# Changing a minibinder against MoaC, side chain by side chain

The target was the bacterial cyclic pyranopterin monophosphate synthase MoaC.

Target sequence: MDHFHQFRPTPPSGSLGLDRSPSEVSARRALARGRVNMLPATTAAVAANTTAKGDVLATARVAGIQAAKQAASFIPMAHQVLVGNVFVNFTIADDHIDIEVSVDTVDRTGVEMEALSAVSVAALTIYDMCKSSDRTMTISDIALWEKSGGRSGAWRRSDLG

Starting binder: KRTIYLDEDGRLSSPSDAPSSGNDEYIRLPDGTEIPLNQLFDNYRLESARDADGKPRIRLVKI

Folding the sequences together gives this model.
Amino acid sequence: MDHFHQFRPTPPSGSLGLDRSPSEVSARRALARGRVNMLPATTAAVAANTTAKGDVLATARVAGIQAAKQAASFIPMAHQVLVGNVFVNFTIADDHIDIEVSVDTVDRTGVEMEALSAVSVAALTIYDMCKSSDRTMTISDIALWEKSGGRSGAWRRSDLG
Amino acid sequence: KRTIYLDEDGRLSSPSDAPSSGNDEYIRLPDGTEIPLNQLFDNYRLESARDADGKPRIRLVKI
């Protein structure tokens, strides 16, 4: 079940509209993922830290953390939230780099958009730093994978394991 | 502990491949100061800059 605050439909009887109960301050977490597809020569250059603009993954990590903390400033419907810790992980495969971001907070609203923003900006940073040597890259599969906390409880994109 | 290094030329580097965890990620500035990465943007922002050869690099600017 996929819940985004304030747009959840409510049943017509027994309640008179959307759920109006205030959200409690609670521990909340979100996990998002994305992928940058690239030539194998490009992934090798990233892994060896031989790209012309410097350490791609270190730069993308810093940029992603900044983006998580700034998400409400550029996503008009995102609520202001106190961003806690942002954890960025990269996996380099033969023809892509996978990005995973986890964000936590203690607040009245979740951090789904913060996690998604961090993934997106990390991906754009990888793209930018490699684009002079690889013009074929695509960014794909940006998605929320997990959330927890709040009234709607835990959600995962897959229960398969 | 994972530490990302910012050198005097504005280049970032990091140790290879250790997974990040918790509040264990830091950035080390050229003067040797270490800042938890999750607190960096409380007092700094990123700017682009150029090194001595004119190549693009990163500068941290106090807010």

Every structure and outcome here came from computational prediction, and none was measured in a lab.

## Around the target's Arg61 and its neighbors

One would expect the Arg2Gln variant to bind more weakly than the starting binder. Binder Arg2 had sat in a loop near the like charge of target Arg61, so removing it might have looked helpful. The variant could not be placed reliably on the target, and the contacts did not explain why.

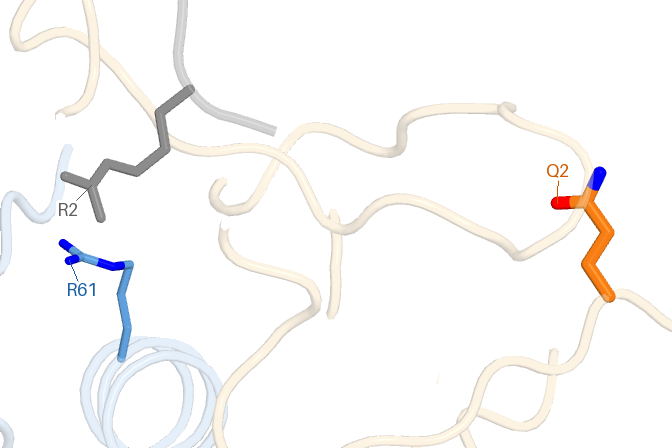
Arg2Gln overlaid on the parent's pose near target Arg61, with the old side chain gray, the new one orange and target residues blue. Each close-up shows one of several predicted models, with close polar atoms joined by dashes; the description keeps to bonds found in a majority of the models.

The Ser13Pro/Asn23Pro/Arg57Ile variant lost a great deal of predicted affinity. These binder residues had only grazed the target, yet the binding mode became uncertain. Proline restricts the backbone and removes its amide hydrogen, which may have disturbed the strand at position 13 or the loop at 23, but no change was tested alone.

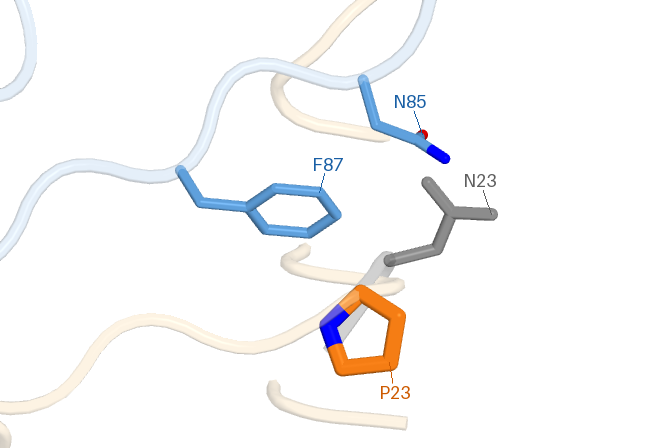
Asn23Pro beside target Asn85 and Phe87.

The Ile4Val/Gly22Ala/Phe41His changes were predicted to hurt binding badly, and left no dependable pose. Binder Ile4 had rested against target Arg61, Gly22 had skimmed target Phe87, and the helical Phe41 had covered target Val62, Ile65, Gln66 and Lys69. A polar histidine may have suited that partly greasy patch poorly, though the other changes could have contributed.

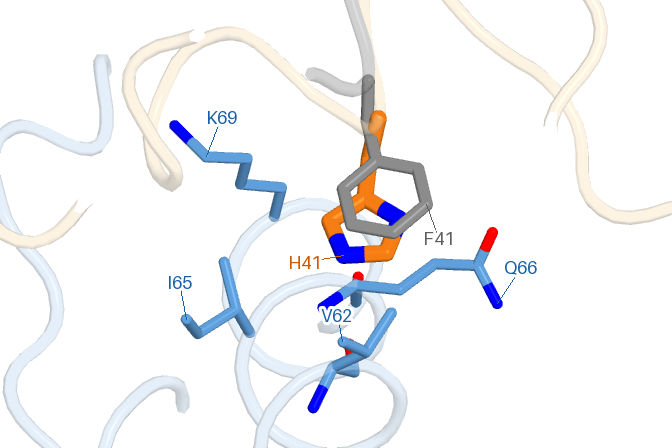
Phe41His overlaid on the parent's pose, with target Val62, Ile65, Gln66 and Lys69.

## The face of the target helix

On a quick pass, Leu12Gln seemed to hurt modelled binding severely. From a binder strand, Leu12 had nestled against target Ala58, Thr59 and Val62. The variant had no trustworthy placement, plausibly because this largely nonpolar surface offered little to a polar amide.

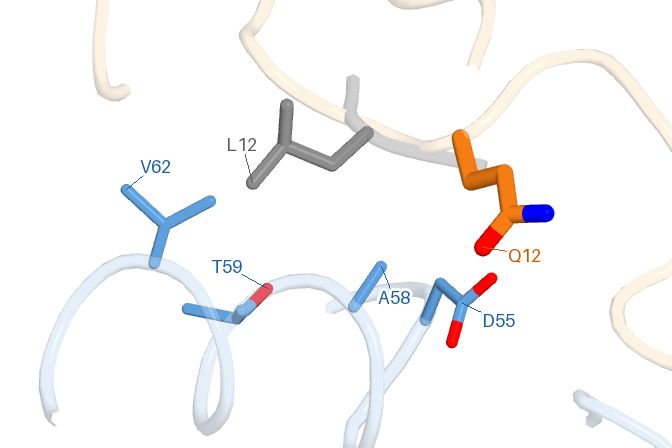
Leu12Gln overlaid on the parent's pose, with target Asp55, Ala58, Thr59 and Val62.

One would expect Leu46Gly to bind more weakly than the parent sequence. Binder Leu46, also in a strand, had leaned on target Val62 and Gln66. Glycine removed that side chain and probably loosened the strand, and the docking became uncertain.

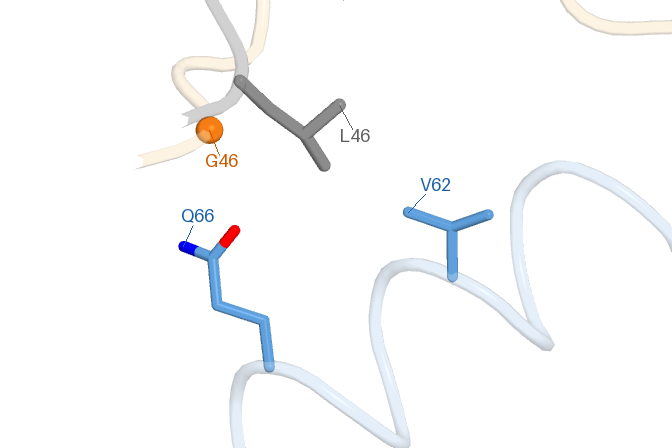
Leu46Gly beside target Val62 and Gln66.

The Leu12Tyr variant lost much of its predicted affinity, with no settled pose. Together with the glutamine result, this suggested that the patch at target Ala58, Thr59 and Val62 favored a compact, nonpolar side chain over a polar or bulky one.

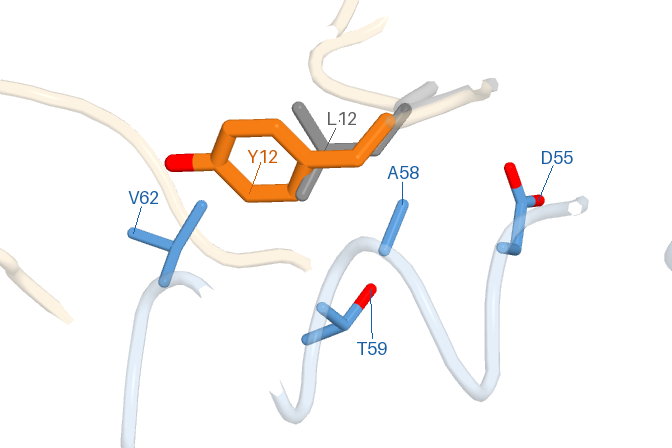
Leu12Tyr with target Asp55, Ala58, Thr59 and Val62.

The Asn23Gly/Glu25Tyr/Phe41Leu changes helped predicted binding, and this variant became the parent sequence. In the binder's loop, Tyr25 replaced a salt bridge to target Arg61 with a hydrogen bond and close packing, while Gly23 still brushed target Phe87. Binder Leu41 kept target Gln66 and Lys69 but gave up Val62 and Ile65. Binder Arg2 also no longer sat close to target Arg61. The gain could not be assigned to any one change.

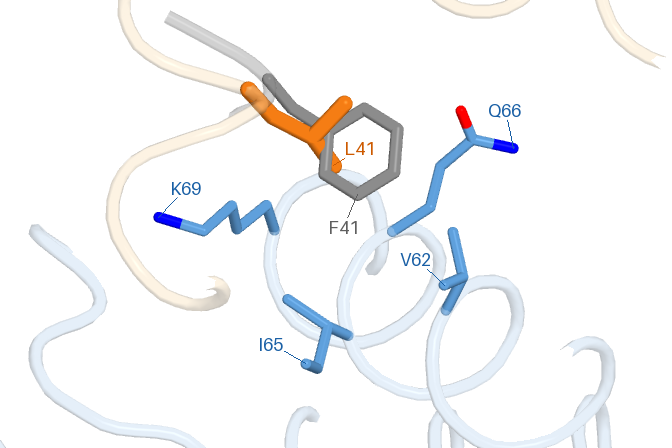
Phe41Leu with target Val62, Ile65, Gln66 and Lys69.

At a glance, Ser20Gln/Ser21Gly/Leu37Gln seemed very damaging to predicted binding, and its pose was unresolved. The two binder serines had only lightly touched the target strand around Asn89, whereas the helical Leu37 had lain against target Arg61 and Ile65. Making that contact polar was a plausible cause, though it was not isolated.

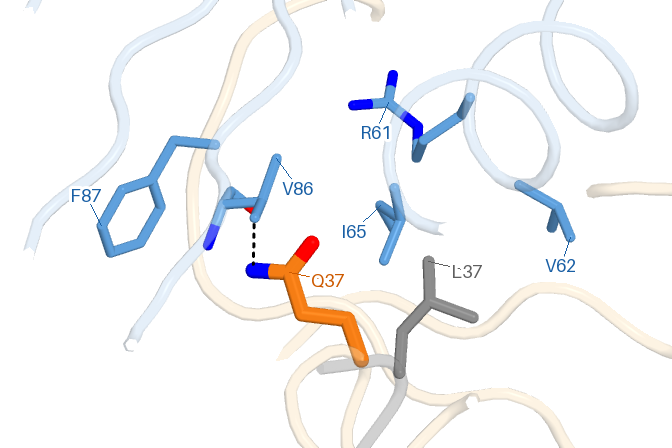
Leu37Gln with target Arg61, Val62, Ile65, Val86 and Phe87.

One would expect Tyr25Met to bind less tightly than the parent sequence. Binder Met25 still lay against target Arg61, but tyrosine's hydrogen bond was gone. Packing alone was apparently not enough to match a ring that also carried a hydroxyl.

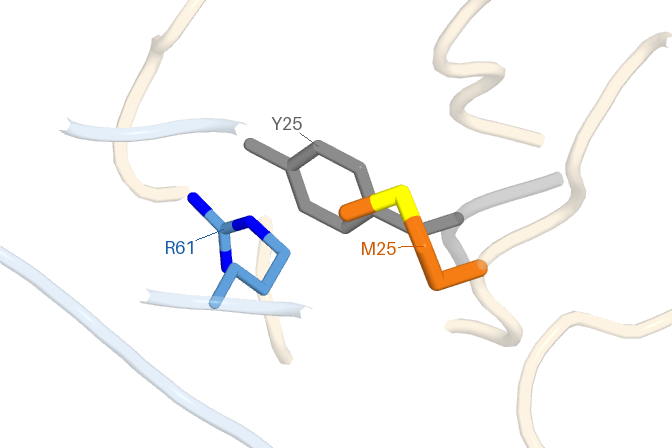
Tyr25Met beside target Arg61.

The Tyr25Asp/Asn38Trp/Leu46His variant suffered a large loss of predicted affinity and could not be docked convincingly. It disturbed three binder contacts at once: Tyr25 with target Arg61, Leu46 with target Gln66, and Asn38 with target Lys69, Asn85 and Val86. Tryptophan may have been too large to replace an asparagine bonded to the backbone of Val86, but the causes could not be separated.

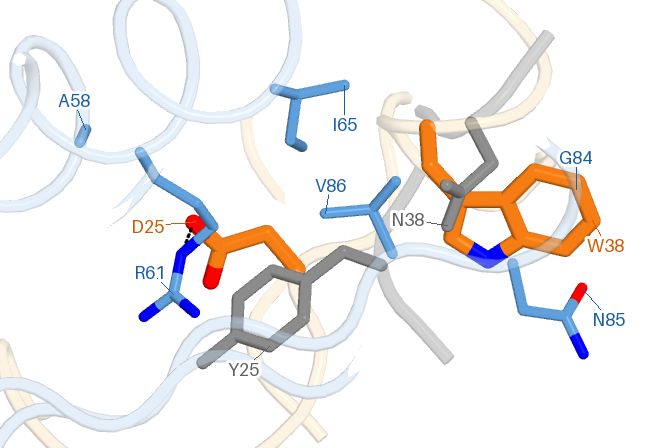
Asn38Trp and Tyr25Asp with target Ala58, Arg61, Ile65, Gly84, Asn85 and Val86.

The Asp17Leu/Tyr25Trp/Leu41Val changes hurt modelled binding. Binder Leu17 reached target Ala47 and Leu57, where aspartate had made no steady contact, and Val41 kept leucine's partners. However, binder Trp25 lay against target Arg61 without a hydrogen bond, and Leu12 lost touch with target Ala58. The missing bond echoed the methionine result, although it was not necessarily the cause here.

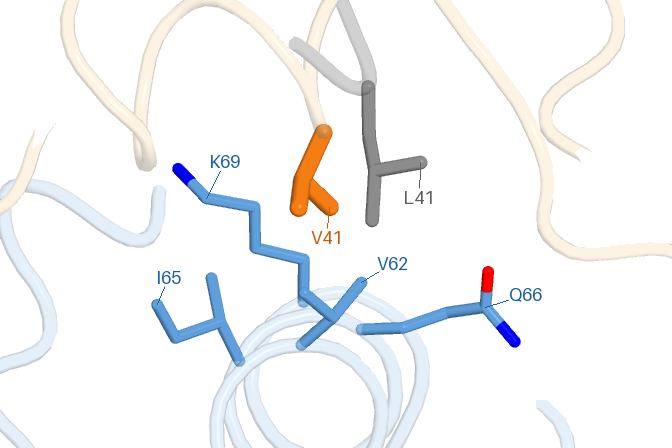
Leu41Val with target Val62, Ile65, Gln66 and Lys69.

## Along the target strand and the adjoining helix

A quick look at Asn38Ser suggested weaker predicted binding. From the binder helix, Asn38 had linked target Lys69 to the strand at Asn85 and Val86. The variant's placement was uncertain, perhaps because serine was too short to reach the backbone of Val86.

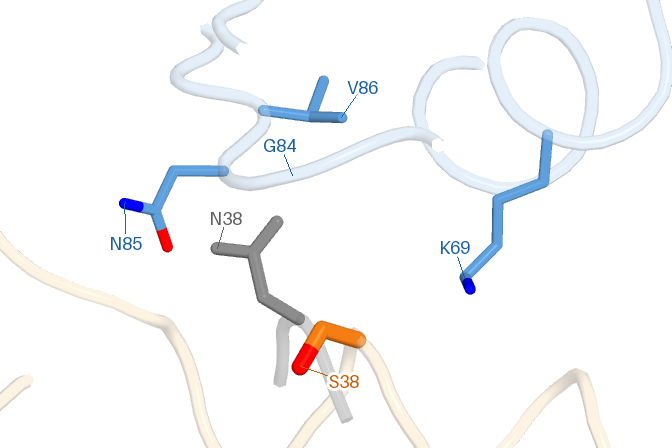
Asn38Ser with target Lys69, Gly84, Asn85 and Val86.

One would expect Ser21Asp to bind more tightly, and it became the new parent sequence. Binder Ser21 had only grazed target Asn89, whereas Asp21 hydrogen-bonded to target Arg61 through its backbone. Neighboring binder Ser20 gained a backbone bond to that arginine, along with bonds to the backbone of target Phe90. No salt bridge appeared, so the benefit probably came from a better-seated loop.

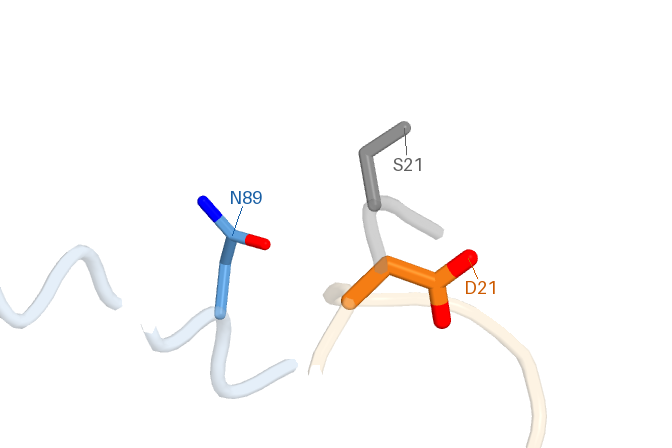
Ser21Asp near target Asn89.

The Gly23Asn variant, which restored the starting residue, lost substantial predicted affinity. Binder Asn23 made fuller contact with target Phe87 than glycine had, but Ser20 lost its hydrogen bonds to target Arg61 and Phe90. Glycine likely allowed a loop shape that those bonds required.

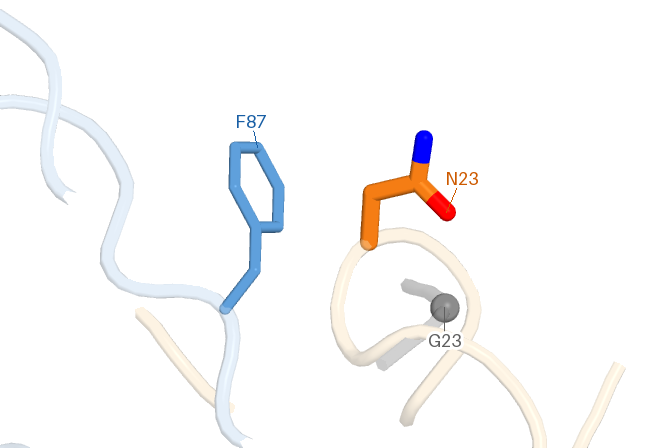
Gly23Asn beside target Phe87.

The Leu37Ile change helped modelled binding and was carried into the parent sequence. Binder Ile37 kept target Ile65 but no longer touched Arg61. Elsewhere on the binder, Asp24 met target Phe87, Asn38 gained packing and another hydrogen bond with target Lys69, and Leu12 lost target Ala58. Branching closer to the backbone may have let the helix settle more favorably while keeping the contact nonpolar.

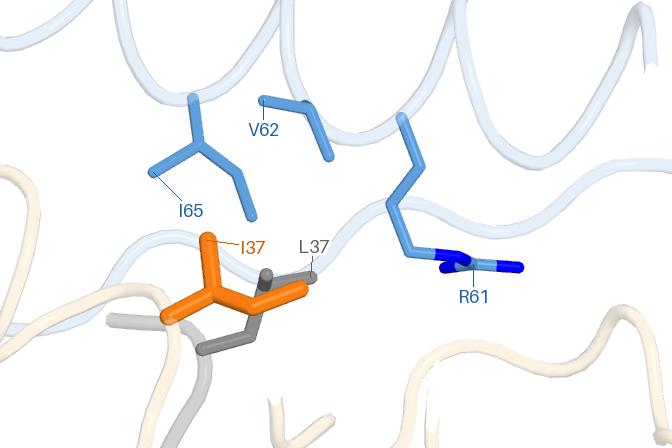
Leu37Ile with target Arg61, Val62 and Ile65.

On a quick pass, Asn38Gln seemed to weaken predicted binding. Binder Gln38 kept the contacts with target Asn85 and Val86, including the hydrogen bond, but lost all those with Lys69. Binder Asp24 also left target Phe87. One extra methylene apparently stopped the residue from serving both helix and strand.

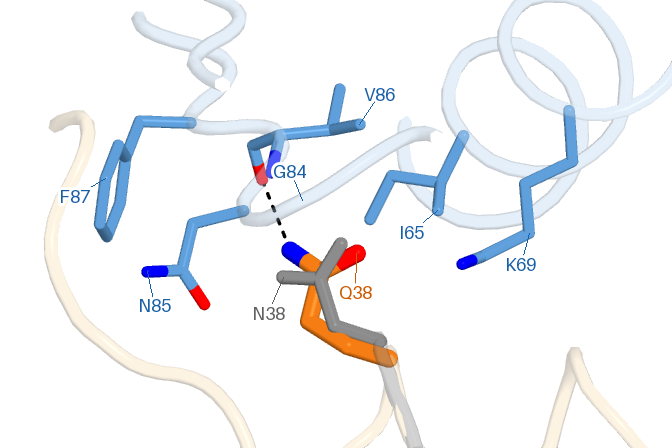
Asn38Gln with target Ile65, Lys69, Gly84, Asn85, Val86 and Phe87.

## The interface as a whole

The best design carried Ser21Asp/Asn23Gly/Glu25Tyr/Leu37Ile/Phe41Leu. Its interface was modelled with confidence, and it was predicted to bind far better than the starting binder.

Final binder: KRTIYLDEDGRLSSPSDAPSDGGDYYIRLPDGTEIPINQLLDNYRLESARDADGKPRIRLVKI

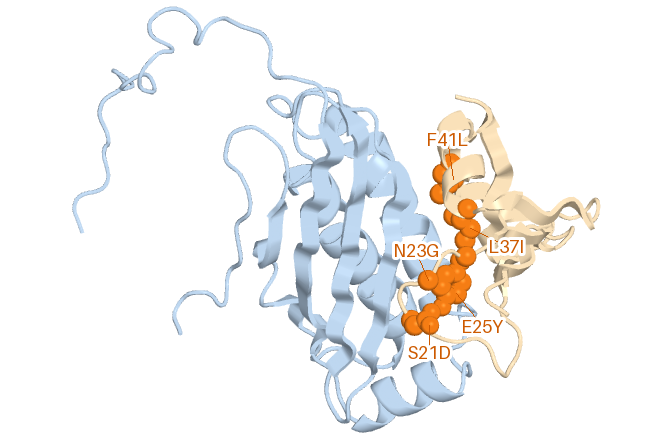
The final complex, with the target pale blue, the binder pale orange and the changed side chains as orange spheres.

Along the target helix, from Thr59 and Val62 to Ile65, Gln66 and Lys69, the predictions favored medium-sized aliphatic side chains: binder Leu12, Ile37, Leu41 and Leu46. Leu41, however, was only introduced alongside other changes. At binder position 38 they favored asparagine, which bridged target Lys69 and Val86, over both a shorter and a longer polar residue.

Around target Arg61 and Phe90, they favored binder Tyr25, which both packed and hydrogen-bonded to the arginine, and a loop with Asp21 and Gly23 in which Ser20 bonded to the target strand. Binder Arg2 was also worth keeping, for reasons that remained unclear.

The predictions argued against polar or bulky residues at binder position 12, stripping the side chain from 46, giving up the hydrogen bond at 25, and replacing Gly23 with asparagine. An extra contact was a poor trade whenever it came with the loss of those hydrogen bonds.